The target is a bacterial carboxypeptidase regulatory-like domain-containing protein.

Target sequence: MNKLLFAVVFASFLASACSSGGPVNYPVAGEVILDGKPVGNKDDAVIRFETTDNKGNTSESFVVEGKYLVKLTEGNYKVSLTWSKKTGKILKTKIAGPGQESEEIIQMIPVKYGAQSTLKRDISAKNLRHDFDLKSK

Starting nanobody, numbered sequentially along the chain: QVQLVETGGGLVQPGGSLKLSCAASGSIFKNYKMGWYRQAPGKQRELVATMTSYGLIKSEDSVKGRFTISRDNAKNTVYLQMNSLKPEDTAVYYCNAIVEGVLWISYWGQGTQVTVSS

A model of the two together, with the target as the first chain:
Amino acid sequence: MNKLLFAVVFASFLASACSSGGPVNYPVAGEVILDGKPVGNKDDAVIRFETTDNKGNTSESFVVEGKYLVKLTEGNYKVSLTWSKKTGKILKTKIAGPGQESEEIIQMIPVKYGAQSTLKRDISAKNLRHDFDLKSK
Amino acid sequence: QVQLVETGGGLVQPGGSLKLSCAASGSIFKNYKMGWYRQAPGKQRELVATMTSYGLIKSEDSVKGRFTISRDNAKNTVYLQMNSLKPEDTAVYYCNAIVEGVLWISYWGQGTQVTVSS
Repeated sequence: MNKLLFAVVFASFLASACSSGGPVNYPVAGEVILDGKPVGNKDDAVIRFETTDNKGNTSESFVVEGKYLVKLTEGNYKVSLTWSKKTGKILKTKIAGPGQESEEIIQMIPVKYGAQSTLKRDISAKNLRHDFDLKSK
Repeated sequence: QVQLVETGGGLVQPGGSLKLSCAASGSIFKNYKMGWYRQAPGKQRELVATMTSYGLIKSEDSVKGRFTISRDNAKNTVYLQMNSLKPEDTAVYYCNAIVEGVLWISYWGQGTQVTVSS
């Protein structure tokens, strides 16, 4: 996806978000920066929004060159991120059988924004831009 | 530990269809990011399609509209429906799982051969 195609898709996405009858999905977008650098390349970074009530839906988007776009209903969300890097270390396992491979992956996102995230965001029709300026320390 | 077993490969004529299956062992399959990759002779392994545990799909442009990834969490299985097959789709197709735990690990299957030729 290039920036011009992304802008055209974003405008079409906004038009689709104006539904008439059911829960309204809004196009939520923003930037994700880790230590001043944009998060994500092509398919190695994901941002997840999970509603904080028992009835919430989880929605995800790839983060590409620090940018994401996701459809969300209004509400309160927990936000978590992953950004995976393969180390090249091949792991041998006695259980996996002959010819199977496993490879170590490290998580570039600090655990406080990933598996143990406490990031929260309130989503409303008046607040659809949500940026995340993350720090390793 | 995760073991992945691909099935469904074979020889097919151009324009034909195949459905690949990848059965995964291990608990918590529903939390795996699953994917299909392929490697033609003399080429690097390339992404075909992936699906996160919550259903976010990424597909390579050359297969969009022809290949569909899906999963059945009750059967611990991911699928690749391949339609309108072309000779350039000839490759070994590999199942991949990314599992989050104490250590993040990517698992690969042994692969299944797909050959598209007259």

No binding was measured; every structure and outcome here is a computed prediction.

## Candidate 1

Problem: How does E100W+L103R compare with the starting nanobody in affinity?

Solution: It is predicted to fall short. In the binder's CDR3, E100 has no stable contact and L103 only grazes target E104, so the old contacts do not explain why the variant cannot be placed reliably. The start remains the running best.

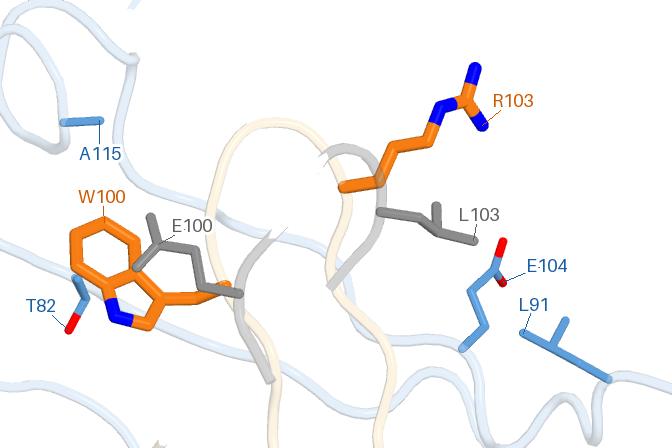
E100W+L103R near target L91 and E104, with old side chains gray, new ones orange and target residues blue. Here and below, any dashes link polar atoms that lie close in one sampled model; the description keeps to bonds found in a majority of the models.

## Candidate 2

Problem: Should I expect Y54H+L56F to leave binding intact, or change it?

Solution: Expect a large change for the worse. In CDR2, Y54 rests against target R48, T58 and E60, and L56 against target V46, E60, S61 and F62. The variant has no dependable pose. Histidine may cover too little, or phenylalanine may crowd its site.

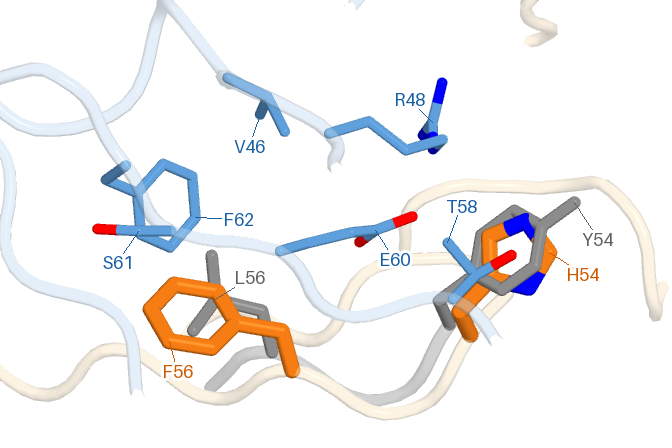
Y54H+L56F with target V46, R48, T58, E60 and F62.

## Candidate 3

Problem: Would L56N+Y107G help or hurt the interaction?

Solution: Hurt, badly, in the prediction, which finds no convincing complex. Asparagine puts a polar amide where leucine meets the nonpolar target V46 and F62. Glycine removes the CDR3 ring lying against target S102 and loosens the backbone. Either could be responsible.

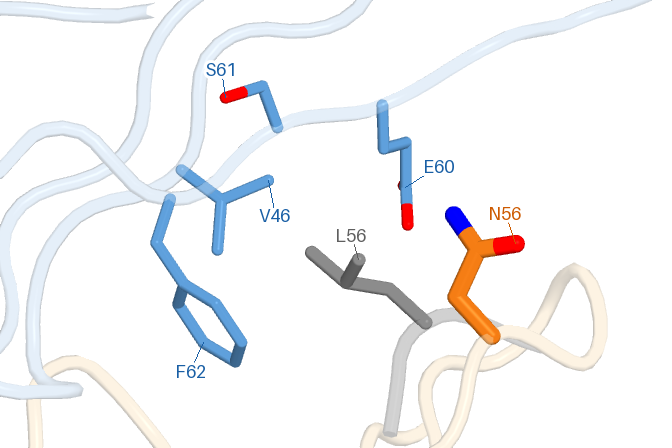
L56N laid onto the earlier pose, beside target V46, E60, S61 and F62.

## Candidate 4

Problem: How does L56I+L103F compare with the running best in affinity?

Solution: Its predicted affinity falls far short, and its placement is uncertain. Isoleucine is as hydrophobic as leucine but branches nearer the backbone, so shape may matter beside target V46 and F62. The new ring at binder position 103, on the interface's fringe, could also contribute.

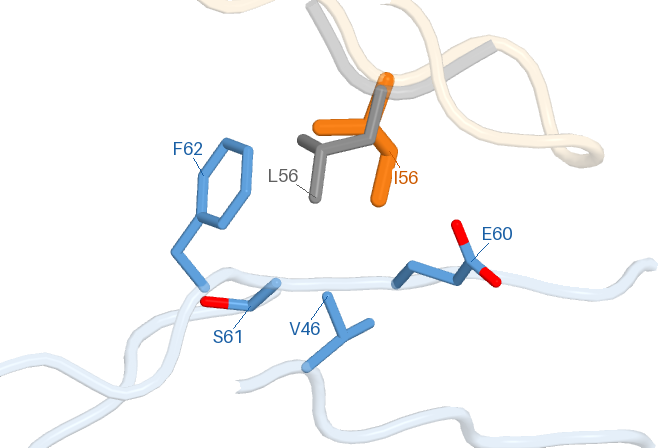
L56I laid onto the earlier pose, with target V46, E60, S61 and F62.

## Candidate 5

Problem: Should I expect L56S+I57L to preserve binding, or change it?

Solution: Expect much weaker binding, with no reliable pose. Binder I57 only brushes target F62, whereas L56 sits firmly against that patch. Shrinking L56 to a polar serine seems the likelier cause.

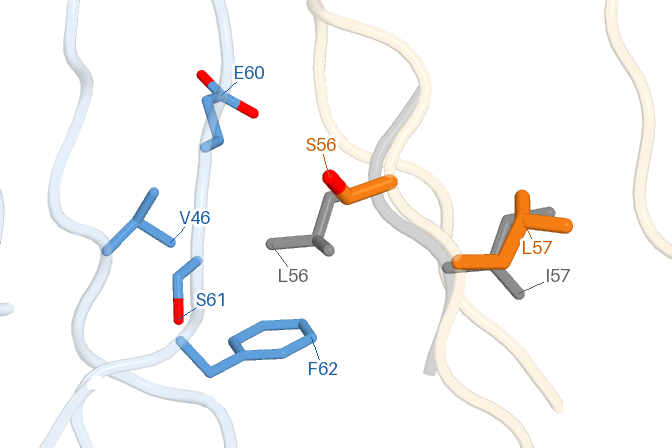
L56S+I57L laid onto the earlier pose, near target V46 and F62.

## Candidate 6

Problem: Would I57W+S106L help or hurt the interaction?

Solution: It is predicted to help, and becomes the running best. In CDR3, L106 keeps serine's backbone hydrogen bond to target E103 and its packing against target E103 and I105, and also reaches target K86. Leucine plausibly covers the hydrocarbon parts of these side chains better. Binder W57 still only brushes target F62, while binder K58 gains a hydrogen bond to the target K42 backbone, so either mutation may contribute.

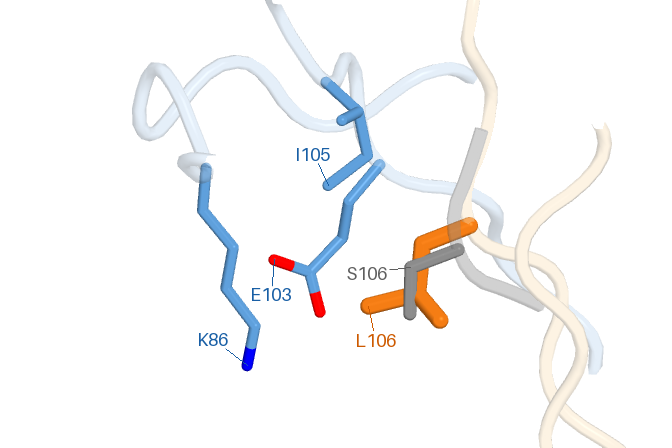
S106L with target K86, E103 and I105.

## Candidate 7

Problem: Where does T52S+W104R stand against the running best in affinity?

Solution: Far below it, as modelled. Beforehand, binder T52 hydrogen-bonds to target E60, while binder W104 pairs backbones with target I105 and lies against it and Q107. Afterwards, no trustworthy pose emerges. Serine retains a hydroxyl, which makes the lost tryptophan ring the stronger suspect.

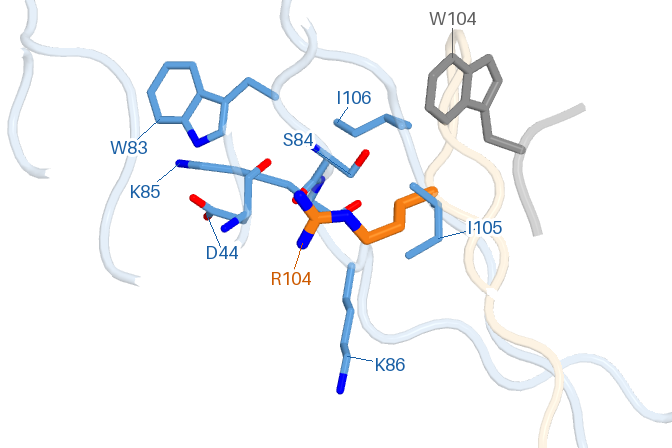
W104R laid onto the earlier pose, near target S84, K86 and I105.

## Candidate 8

Problem: Should I expect Y32F+M34S to leave binding intact, or change it?

Solution: Expect a change for the better, and both mutations carry forward. Neither CDR1 position touches the target consistently, before or after. Between them, however, binder K33 gains a salt bridge to target D43, suggesting that the pair acts indirectly by adjusting the loop.

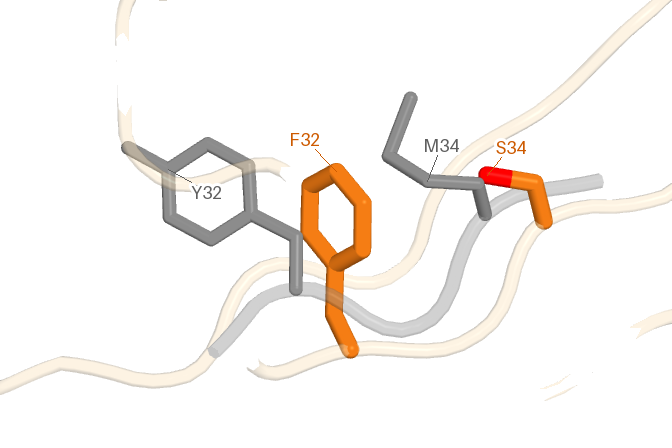
Y32F+M34S, with no target residue close enough to draw.

## Candidate 9

Problem: Would L103R+W104R help or hurt the interaction?

Solution: It is predicted to hurt greatly. Binder position 103 stays without a stable contact, and R104 keeps tryptophan's backbone bond and its packing partners, target I105 and Q107. The contacts do not explain the loss, though a flexible, charged chain may cover isoleucine less well than a broad ring.

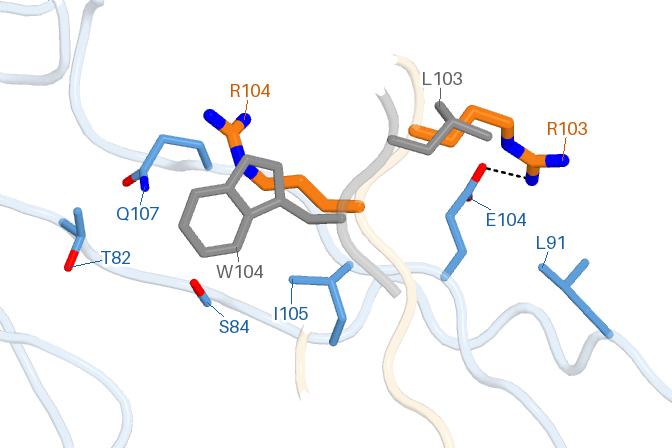
L103R+W104R with target E104, I105 and Q107.

## Candidate 10

Problem: How does K33H+T52N compare with the running best in affinity?

Solution: It is predicted to fall far short, with no credible placement. Both mutations alter polar links: binder K33 bonds to the backbone and carboxylate of target D43, and binder T52 to target E60. Histidine, shorter and mostly neutral, probably cannot replace the lysine, and asparagine may misalign the other bond.

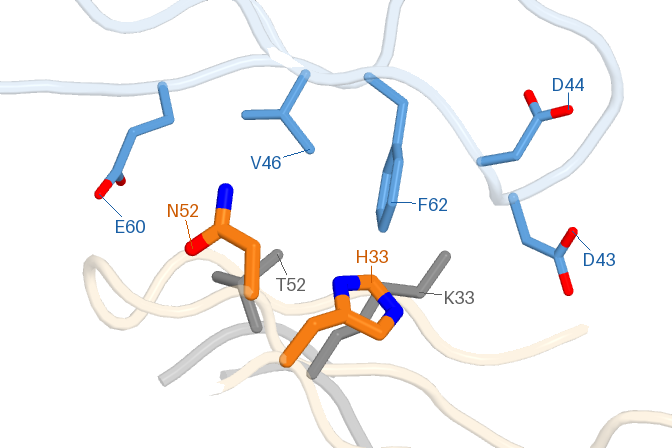
K33H+T52N with target D43, V46, E60 and F62.

## Candidate 11

Problem: Should I expect K33R+L106V to preserve binding, or change it?

Solution: Expect a large change for the worse. Binder position 33 trades target D43 for a hydrogen bond to target T82. Binder V106 still touches target I105 but loses the backbone bond to target E103. The pose shifts, bringing the binder's own E60 near the like-charged target D43. Conserving charge and hydrophobicity seems insufficient when the geometry changes.

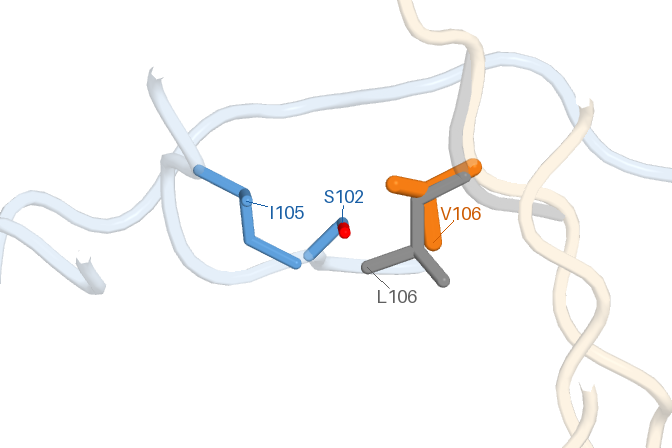
L106V near target S102 and I105, with the old binder laid onto the new pose.

## Candidate 12

Problem: Would V102T+L103R help or hurt the interaction?

Solution: Help, according to the prediction, making this the running best. Binder R103 forms a salt bridge with target E104, where leucine has no lasting contact. Binder position 102 stays unengaged, and binder F32 gains packing against target V46, although L47 leaves target D43. Charge pairing is a plausible reason for the gain. L103R also appears in Candidates 1 and 9, which suggests that its partners drive those losses.

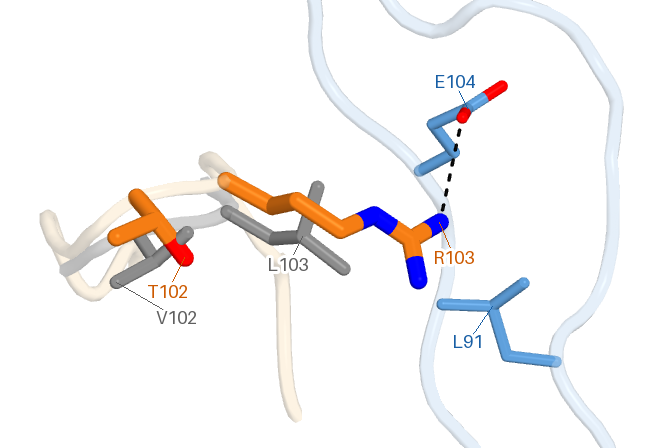
V102T+L103R with target L91 and E104.

## Candidate 13

Problem: How does T52S+W104R compare in affinity when made on the current running best?

Solution: It is again predicted to fall far short. As in Candidate 7, it alters the binder residues facing target E60, I105 and Q107, and the pose becomes uncertain. The intervening improvements do not compensate.

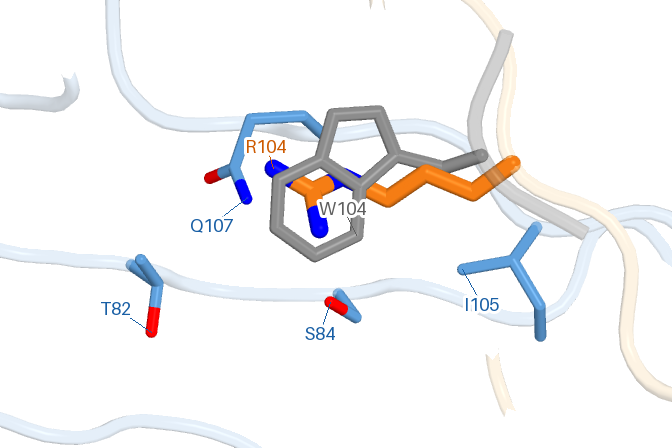
W104R with target T82, S84, I105 and Q107.

## Candidate 14

Problem: Should I expect S53R+W104R to leave binding intact, or change it?

Solution: Expect it to weaken sharply. Binder position 53 has no stable contact either way, and R104 retains tryptophan's partners. Elsewhere, binder F32 loses target V46 and T82, and binder Y54 loses target T58, though T52 gains target F62. The damage may therefore spread to neighbouring loops.

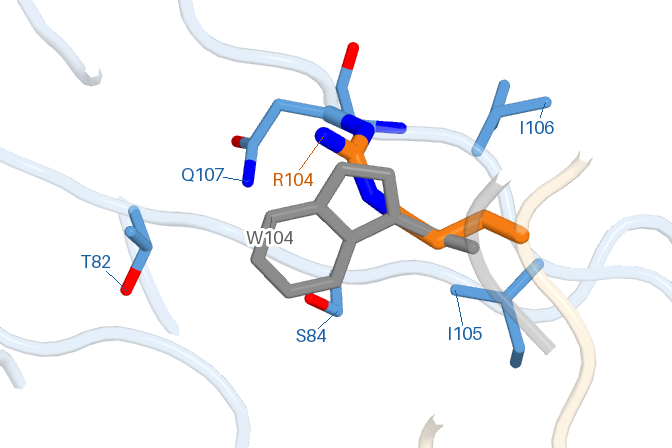
W104R beside target T82, I105, I106 and Q107.

## Candidate 15

Problem: Would I28T+W104R help or hurt the interaction?

Solution: Hurt, severely, as computed. Binder position 28 remains unengaged. R104 keeps its contacts with target I105 and hydrogen-bonds to target S84, but leaves target Q107, and binder F32 again loses its packing. Large losses with varied partners implicate W104R, although it is never tested alone.

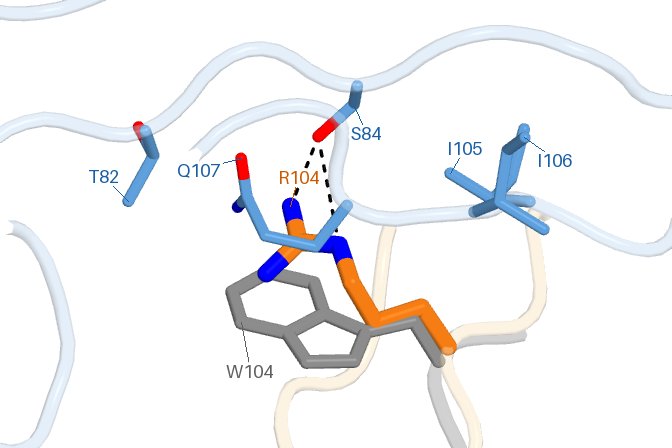
W104R among target T82, S84, I105 and Q107.

## Candidate 16

Problem: How does Y54N+K58W compare with the running best in affinity?

Solution: It is predicted to outperform the running best, and replaces it. Binder N54 gives up tyrosine's packing against target R48 and T58 but adds a hydrogen bond to target E60. Binder W58 loses lysine's bond to the target K42 backbone and its contact with D43, and lies against target K42 and F62. The new amide bond, the broad ring or both apparently outweigh these losses and that of binder R103's salt bridge.

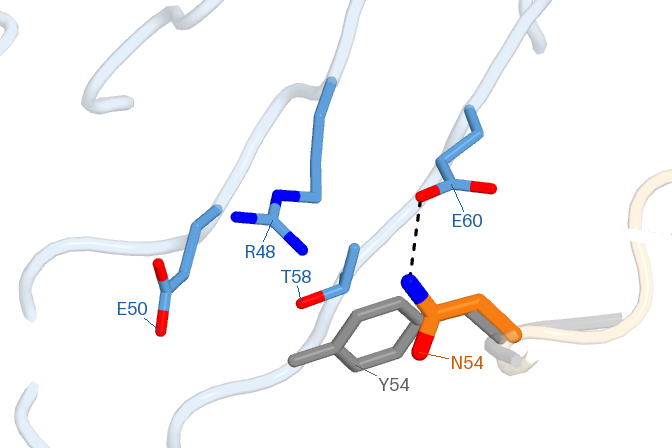
Y54N with target R48, T58 and E60.

## Candidate 17

Problem: Should I expect L56I+L106Y to preserve binding, or change it?

Solution: Expect a large change for the worse. Binder I56 keeps target E60, S61 and F62 but loses V46, while binder Y106 keeps all of leucine's contacts. New contacts elsewhere, including a hydrogen bond from binder Y37 to target K86, do not compensate. Together with Candidate 4, this points toward L56I, though tyrosine's bulk may also cost.

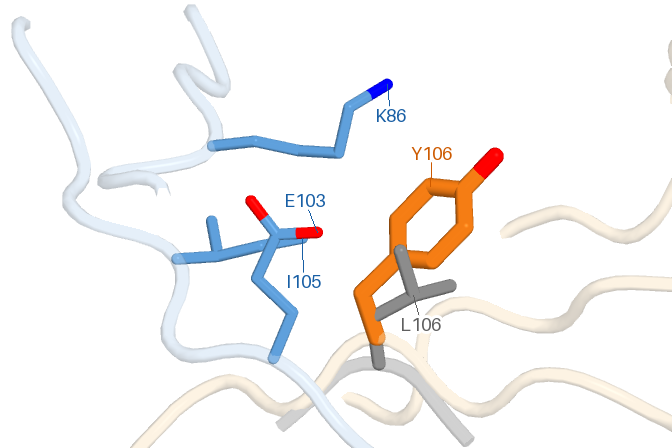
L106Y with target K86, E103 and I105.

## What the target wants

The overall best is Candidate 16, predicted to bind far better than the start, with a confidently modelled interface. It carries Y32F+M34S+Y54N+I57W+K58W+V102T+L103R+S106L.

Final sequence: QVQLVETGGGLVQPGGSLKLSCAASGSIFKNFKSGWYRQAPGKQRELVATMTSNGLWWSEDSVKGRFTISRDNAKNTVYLQMNSLKPEDTAVYYCNAIVEGTRWILYWGQGTQVTVSS

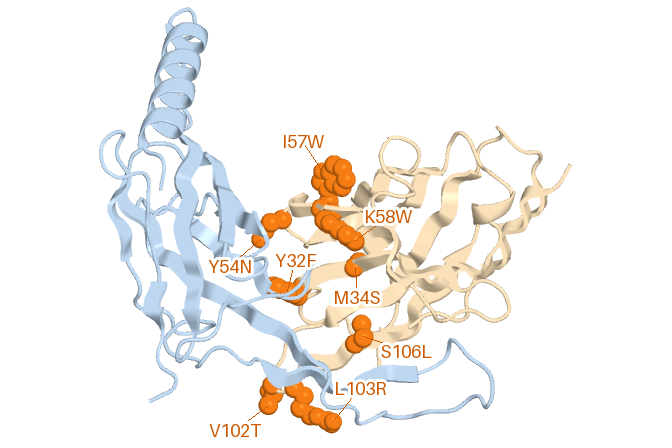
The final complex, with the target pale blue, the binder pale orange and mutated side chains as orange spheres.

The predictions favor a binder whose positions 104, 106 and 108 pair backbones with the target strand at I105, E103 and E101. Side chains appear to matter here too, with tryptophan favored at binder position 104 and leucine at 106.

In CDR2, they favor leucine at 56 against target V46 and F62, small hydrogen-bond donors at 52 and 54 (threonine and asparagine) facing target E60, and tryptophan at 58 against target K42 and F62. In CDR1, they favor lysine at 33 for target D43 and phenylalanine at 32 near target V46 and T82. The salt bridge from binder R103 appears dispensable.

They disfavor arginine at binder position 104, every tested replacement of binder L56, K33 or T52, and valine or tyrosine at 106, however conservative a swap looks. Because all mutations come in pairs, each single-position preference remains an inference.